The target is a bacterial protein of the RidA family. The site in question is a mostly helical surface bordered by loops, where charged side chains surround small hydrophobic patches, and the binder is a 116-residue nanobody.

Target sequence: MTIQKTGRIDSWGPKIFLGSAAGDIASVCLTAPDKSEDFAGQTRGILAVIDDLLGQMGSDRGQLLSAQVWLADIADWPAFVPLWNDWINNNAPPGLSVVQMSASRRDSMLEIRVWAARADQTQG

Starting nanobody: EVKLVESGGGLVQPGGSLRLSCAASGSVSRIVLMGWYRQTPGKQRDLVADISSNGFAYYGDSVKGRFTISRDNTKNTVYLQMNSLKPEDTAVYYCYGLILSFGSYWGQGTQVTVSS

The predicted pose of the binder on its target:
């Protein structure tokens, strides 16, 4: 099985790839690239990276299987909902879990992990 | 080492239109999000609109239906068409770009003044 990786992070923290795929499944997980943004800005930044990396792995937001959201403060739930709903835009939404949890970095207001199917090979 | 250069600001009467553009240059990883914020003196920057590399656009509530954001990935350029301008739209407009490994980049800003 070939493992594709994308979204390499080689900075001061742990060395990781934000996205990976094997077979028919892709995964992306991240906190906001710019933690100086407010909650909405961090959320939009994460969602934009998910779009980009899923695209690189032959997937997209219409192929989501599962999404896990960790909020630093559950009081941000009402702000999260409209941003998520606008982004999903009635495309086949995934199973969704949203919980409160302390992030690894002080300024992270949320983290999102998604699992997605990769685009089907319909015909040769 | 990304540089963002805005153009297109100016003075316009209420009800008028302006088109802003912002070009990114330099040694560039993929820019996953480009857009515009605006700021009046003494206030924080407010999102006007942003657009992902896949073309997904998001608009602040005060500009929905009046402003349109678009993006040309081959030129690394984002555009903001501003129609039906109101005095409340008067601000410095800053171009914004998000790059995965390097975070956010900002232009120097362009003044838009809507004067009755």
């Amino acid at each position: 099985m070939t493992i594709q990786k994308t979204g390499r992070i080689d900075s001061w923290g742990p060395k990781i790839f934000l996205g990976s795929a094997a077979g028919d499944i892709a995964s992306v997980c991240l906190t906001a690239p710019d933690k100086s943004e407010d909650f909405a800005g961090q959320t939009r930044g994460i969602l934009a990276v998910i779009d980009d990396l899923l695209g690189q792995m032959g997937s997209d937001r219409g192929q989501l299987l599962s999404a896990q959201v960790w909020l630093a403060d559950i009081a941000d739930w009402p702000a999260f909902v409209p941003l998520w709903n606008d982004w999903i835009n009635n495309n086949a939404p995934p199973g969704l879990s949203v919980v409160q949890m302390s992030a690894s970095r002080r300024d992270s207001m949320l983290e999102i992990r998604v699992w997605a199917a990769r685009a089907d090979q319909t015909q040769g | 080492e990304v540089k963002l250069v805005e153009s297109g600001g100016g003075l316009v009467q209420p009800g008028g239109s302006l088109r802003l553009s912002c070009a990114a240059s330099g040694s560039v990883s993929r820019i996953v999000l480009m857009g515009w914020y605006r700021q009046t003196p003494g206030k924080q920057r407010d999102l006007v609109a942003d657009i992902s590399s896949n073309g997904f656009a998001y608009y602040g509530d005060s500009v929905k239906g009046r402003f349109t954001i678009s993006r040309d990935n081959t030129k690394n350029t984002v555009y903001l068409q501003m129609n039906s301008l109101k005095p409340e739209d008067t601000a410095v407009y800053y171009c914004y770009g998000l790059i995965l490994s390097f975070g956010s980049y900002w232009g120097q800003g362009t003044q838009v003044t809507v004067s009755s």

All structures and binding effects here are computed predictions, not measurements. Numbering runs sequentially along each chain, with no antibody scheme, and replacements always refer to the binder.

At the outset, the binder's Arg30 (CDR1) forms a salt bridge with target Asp52, while its Asp50 (CDR2) and framework Tyr37 hold target Arg44. CDR2 extends toward target Trp87, and CDR3 covers the area around target Pro33 and Val49. Each candidate is built on the best design so far.

The first candidate combines V32I, S52G and F56N, and is predicted to perform worse than the starting design. In CDR1, Ile32 adds target Ala48 and Val49 to valine's contact with Asp52. In CDR2, however, Gly52 gives up serine's faint touch on target Ala48 and Asp51, and Asn56 keeps only Arg61 of the target's Arg61, Asp86 and Trp87 patch. Losing the aromatic ring plausibly outweighs the gain in CDR1.

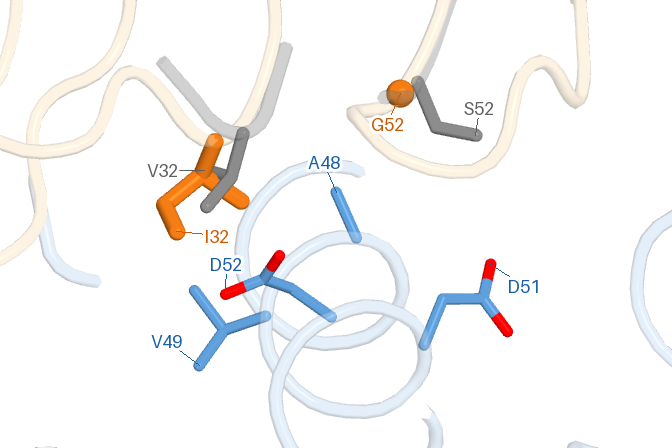
V32I and S52G near target Ala48, Val49, Asp51 and Asp52, with old side chains gray, new ones orange and target residues blue. Throughout, dashed lines are the polar contacts of just the one model drawn; the description keeps to bonds found in a majority of the models.

Bottom line on N54W with F56S: poorer predicted binding. Trp54 retains asparagine's hydrogen bond to the backbone of target Asp51 and adds contact with Asp51, Asp52 and Gly55. Ser56 hydrogen-bonds to target Arg61 but leaves Asp86 and Trp87. Again, extra bulk elsewhere does not seem to make up for the missing ring.

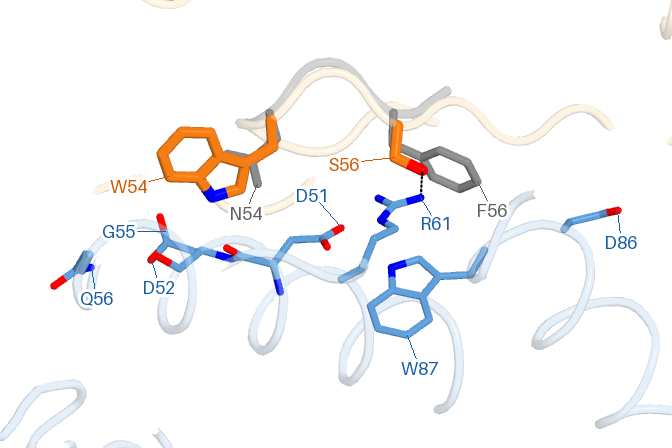
N54W and F56S beside target Asp51, Asp52, Arg61, Asp86 and Trp87.

In silico, the affinity of the L33V, Y58L variant declines sharply. Binder Leu33 normally rests on target Ala48, and Tyr58 lies against target Arg44 and Leu83. With both shortened, no reliable complex emerges, perhaps because neither can reach its partner.

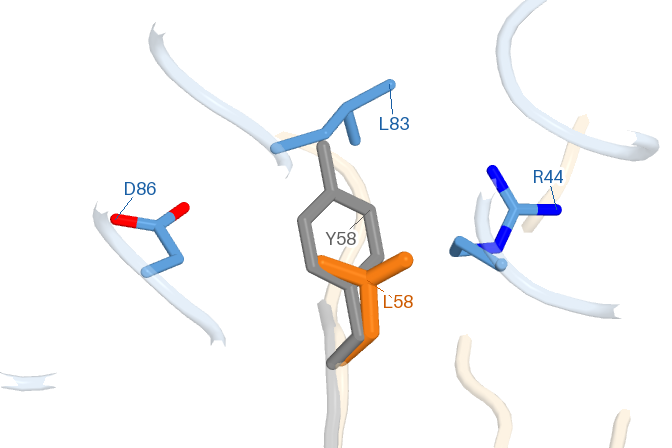
Y58L overlaid on the earlier pose, near target Arg44, Leu83 and Asp86.

Within CDR3, the L100I change increases predicted affinity. Leucine spreads across target Gly7, Ile9, Leu18 and Val49, whereas isoleucine settles on Val49 and Leu53. As the sole replacement, it earns the credit. Its branch near the backbone may suit this hydrophobic spot better, even with a narrower footprint. L100I is carried forward.

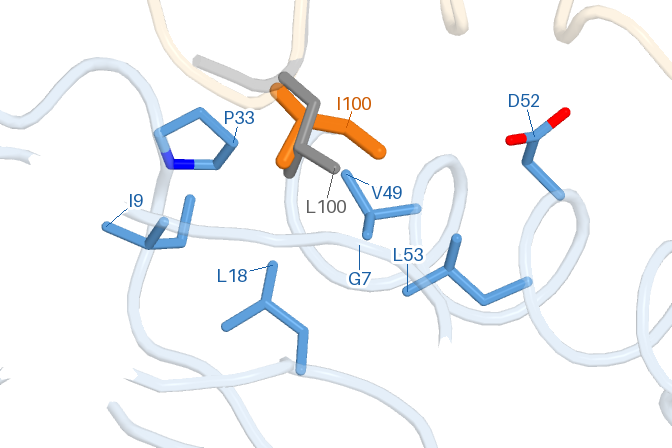
L100I among target Gly7, Ile9, Leu18, Val49 and Leu53.

Against the best design so far, V32D with L33F likely loses on binding by a wide margin. Both original side chains touch target Ala48, with Val32 also meeting Asp52, and the variant finds no dependable binding mode. An aspartate beside target Asp52 could be repelled, and phenylalanine may crowd the helix.

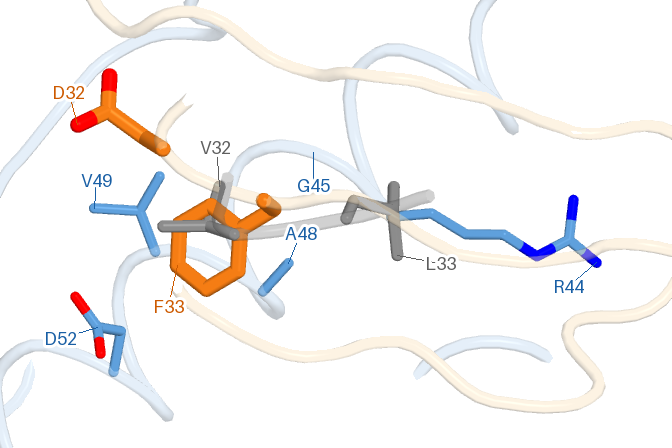
V32D and L33F facing target Arg44, Gly45, Ala48, Val49 and Asp52.

The predicted effect of S53P on binding is a large reduction. Binder Ser53 hydrogen-bonds to target Asp52, while proline makes no lasting contact, and neighboring Asn54 also loses its bond to the backbone of target Asp51. Proline has no hydrogen to donate and restricts the backbone, so it probably removes an anchor and distorts CDR2 at once.

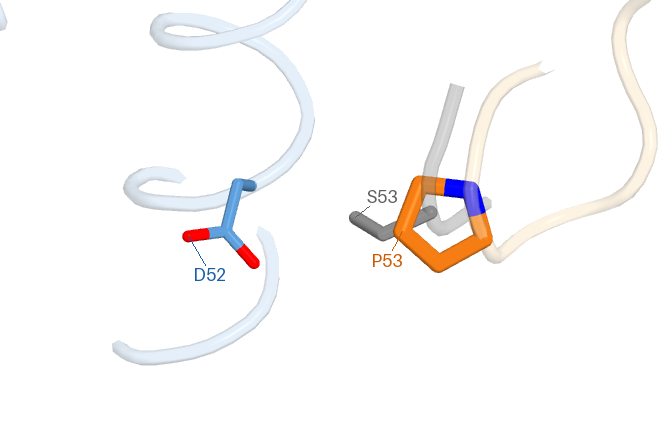
S53P next to target Asp52.

With S52K and G103R, the nanobody is predicted to perform much worse than the best design so far. Binder Ser52 only grazes target Ala48 and Asp51, as Gly103 does target Pro33 and Asp34. Positive charges near those aspartates look attractive on paper, but the model cannot place the variant with confidence. There may be no room for such long side chains.

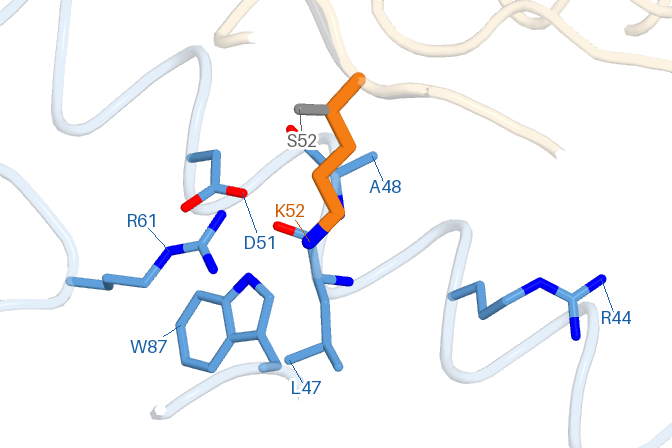
S52K overlaid on the earlier pose, near target Arg44, Ala48, Asp51 and Arg61.

For I100L plus S101T, the bottom line is poorer predicted binding. Leucine returns to target Gly7 and Leu18, keeping Val49 but leaving Leu53. Thr101 merely brushes target Arg8 and Ile9, without serine's hydrogen bond to the Arg8 backbone. Undoing L100I probably accounts for at least part of the decline.

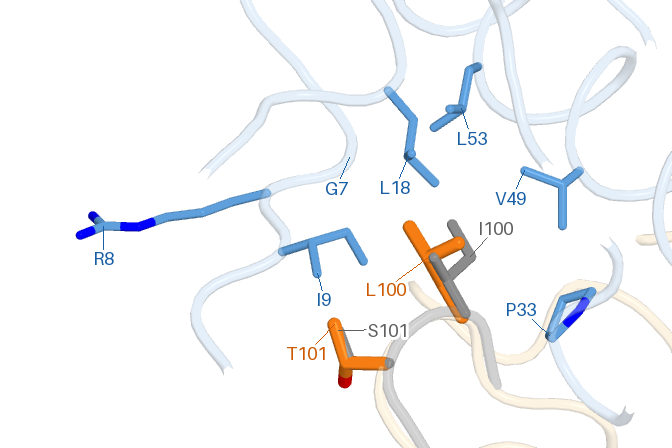
I100L and S101T near target Gly7, Arg8, Ile9, Leu18, Val49 and Leu53.

In silico, the S53T, N54S variant's affinity improves over the best design so far. Thr53 preserves the hydrogen bond to target Asp52. Ser54 trades asparagine's bond to the target backbone for bonds to Asp51 and Arg61, and binder Ser52 now rests against target Ala48. Small hydroxyl groups appear well suited to this charged stretch, although the two contributions cannot be separated. Both replacements are kept.

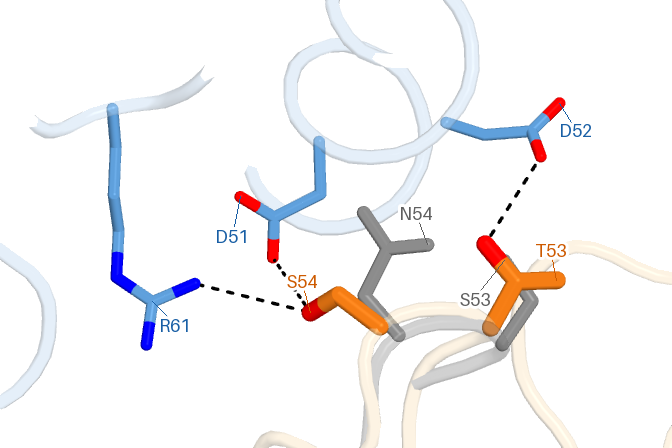
S53T and N54S with target Asp51, Asp52 and Arg61.

Together, T53S, F56Y and S101E decrease predicted affinity. Ser53 still bonds to target Asp52, Tyr56 adds hydrogen bonds to target Asp86, and Glu101 swaps the target's Arg8 backbone for Asp10 and Ser11. Meanwhile, binder Ser54 lets go of target Asp51, and Ser52 of Ala48. The new polar contacts may not repay the looser seating of CDR2.

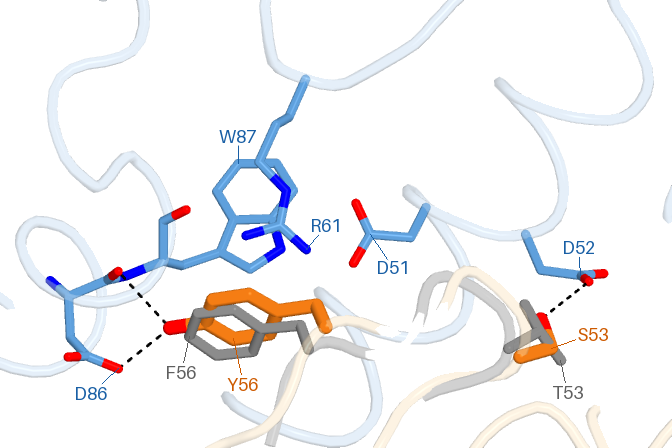
T53S and F56Y near target Asp51, Asp52, Arg61, Asp86 and Trp87.

The combination of F56E, I100M and G103V likely loses heavily on binding. It alters the ring against target Trp87, the isoleucine on target Val49 and the glycine near target Pro33, and no convincing complex results. Glutamate beside target Asp86 is one suspect, but any of the three could be responsible.

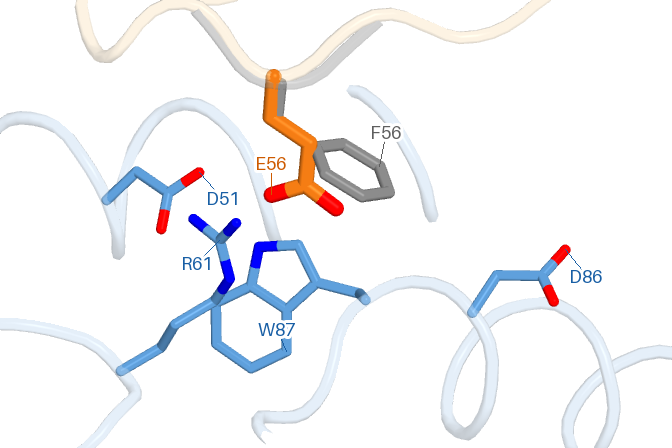
F56E overlaid on the earlier pose, near target Asp51, Arg61, Asp86 and Trp87.

The effect of S54R, I99V and I100T is a steep reduction in predicted binding. Ser54 had bonded to target Asp51 and Arg61, Ile99 had skimmed target Pro33, and Ile100 had covered target Val49. The variant has no trustworthy placement. Arginine could be repelled by target Arg61, and threonine puts a polar group on a hydrophobic spot.

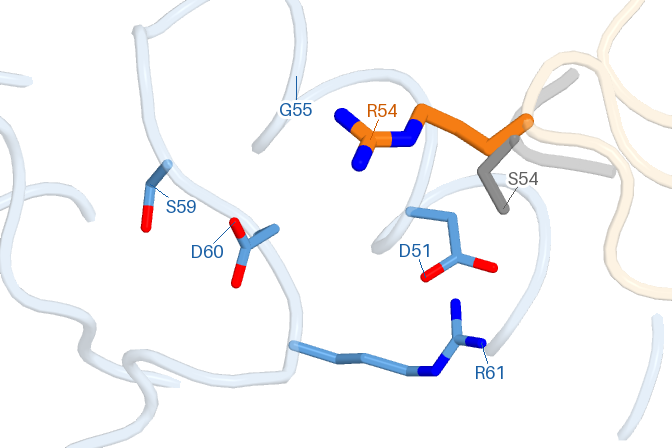
S54R overlaid on the earlier pose, near target Asp51, Gly55, Asp60 and Arg61.

Against the target, the V32F, L33D, S104H form is expected to perform far worse than the best design so far. Its position on the target is unresolved, so only the old contacts offer clues. Phenylalanine may overfill the space by target Val49 and Asp52, aspartate is a poor partner for target Ala48, and histidine may not reproduce serine's hydrogen bond to target Asp34.

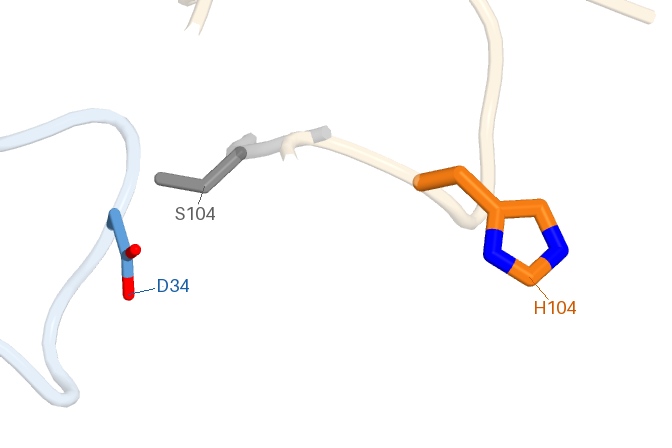
S104H overlaid on the earlier pose, beside target Asp34.

Bottom line on I100W: weaker predicted binding. Where isoleucine touches target Val49, tryptophan also reaches Gly7, Arg8, Ile9 and Leu18, but binder Ser101 loses its bond to the Arg8 backbone. Like leucine, it covers more surface than isoleucine and fares worse, which suggests that fit matters more than reach here.

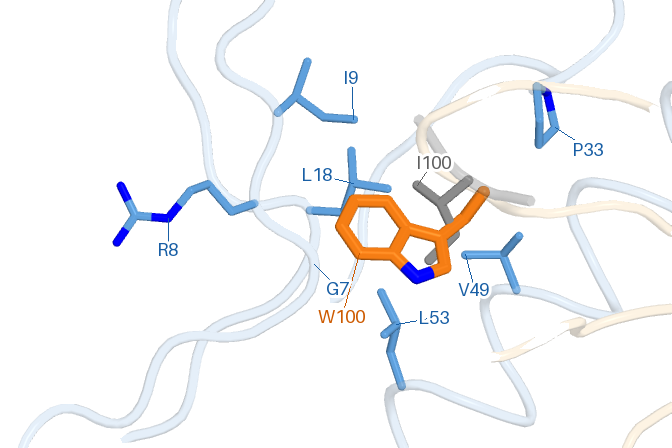
I100W among target Gly7, Arg8, Ile9, Leu18 and Val49.

With S52T, S101P and S104N, computed affinity falls far below that of the best design so far. Thr52 stays on target Ala48 and gains a hydrogen bond to Asp51. Pro101 touches target Ile9 in place of bonding to Arg8. Asn104 still meets target Asp34 but without a hydrogen bond, which binder Tyr96 now supplies. These contacts do not explain so large a drop, though proline may strain CDR3.

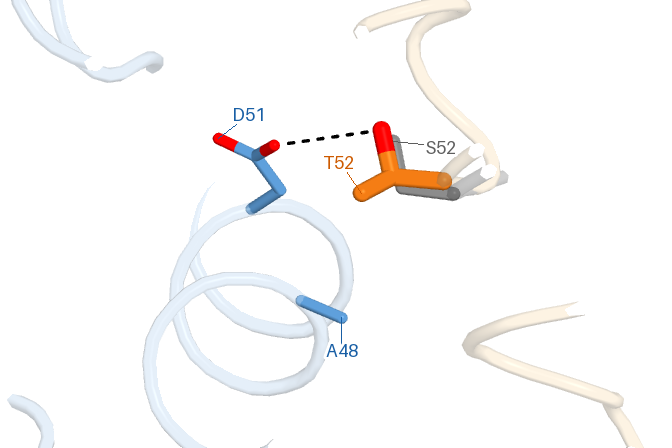
S52T beside target Ala48 and Asp51.

The V32T and L98E changes greatly decrease predicted affinity, leaving no credible bound arrangement. Val32 had touched target Val49 and Asp52, and Leu98 had covered target Pro33 and Gly45. Burying glutamate against those uncharged residues, close to target Asp34, is probably costly, and threonine makes the CDR1 contact more polar too.

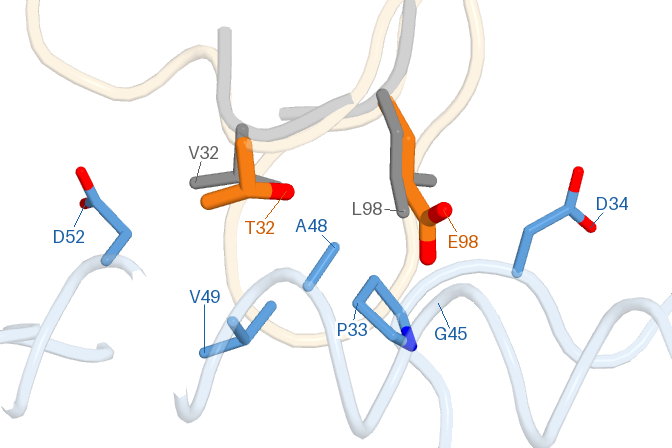
V32T and L98E overlaid on the earlier pose, near target Pro33, Asp34, Gly45, Val49 and Asp52.

Against the best design so far, Y58F with I99T and S104T likely wins on binding. Phe58 keeps tyrosine's contacts with target Arg44 and Leu83 and adds target Leu47, so dropping the hydroxyl may let the ring sit more snugly. Thr99 remains marginal at target Pro33, and Thr104 preserves the bond to target Asp34. Binder Val32 and Leu33 gain contact with target Ala48 and Arg44 respectively, while Ser101 loses its bond to target Arg8. The credit is shared, and all three are kept.

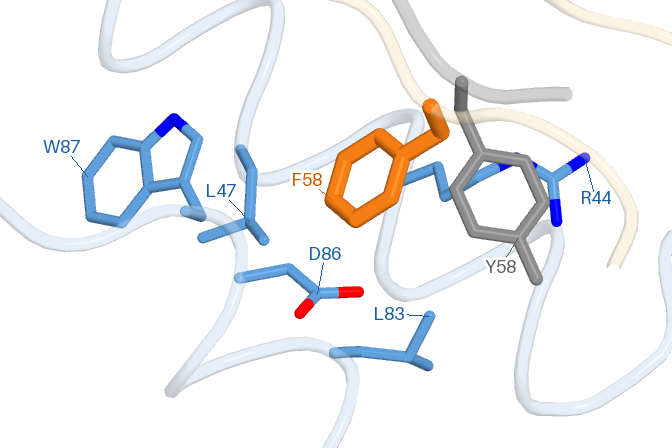
Y58F among target Arg44, Leu47, Leu83, Asp86 and Trp87.

That candidate is the overall best. It carries S53T, N54S, Y58F, I99T, L100I and S104T, has a confidently modelled interface, and is predicted to bind far better than the starting nanobody.

Final sequence: EVKLVESGGGLVQPGGSLRLSCAASGSVSRIVLMGWYRQTPGKQRDLVADISTSGFAFYGDSVKGRFTISRDNTKNTVYLQMNSLKPEDTAVYYCYGLTISFGTYWGQGTQVTVSS

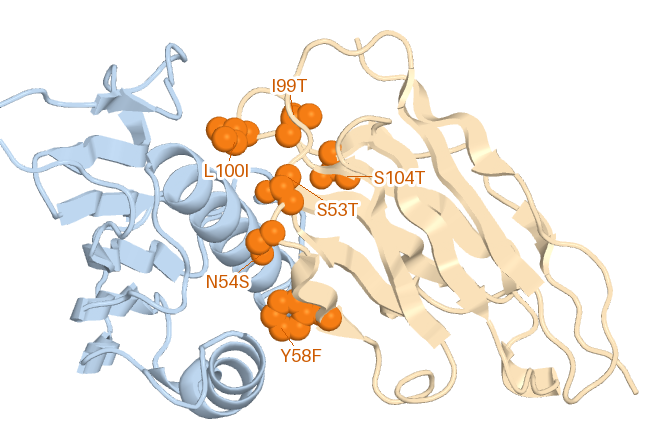
The final complex, with the target pale blue, the binder pale orange and side chains that differ from the start as orange spheres.

For this target, the predictions favor a close fit along the helix running from Arg44 to Asp52. The binder's Asp50 and Tyr37 engage target Arg44, and its Arg30 pairs with target Asp52, although none of these was varied. Small hydroxyl side chains at binder positions 52 to 54 suit target Asp51 and Asp52, and another at 104 suits target Asp34.

The hydrophobic contacts favor phenylalanine at binder positions 56 and 58, facing target Trp87 and Leu83, and isoleucine at 100 on target Val49. Binder Val32, Leu33 and Leu98 are best left medium-sized and nonpolar over target Ala48, Gly45 and Pro33.

The clearest things to avoid are proline at binder position 53 and tryptophan or leucine at 100. Charges at the hydrophobic positions, long basic side chains at 52, 54 or 103, and loss of either aromatic ring also look unfavorable, though that evidence comes from combined replacements. Extra contacts alone are a poor guide to predicted affinity here.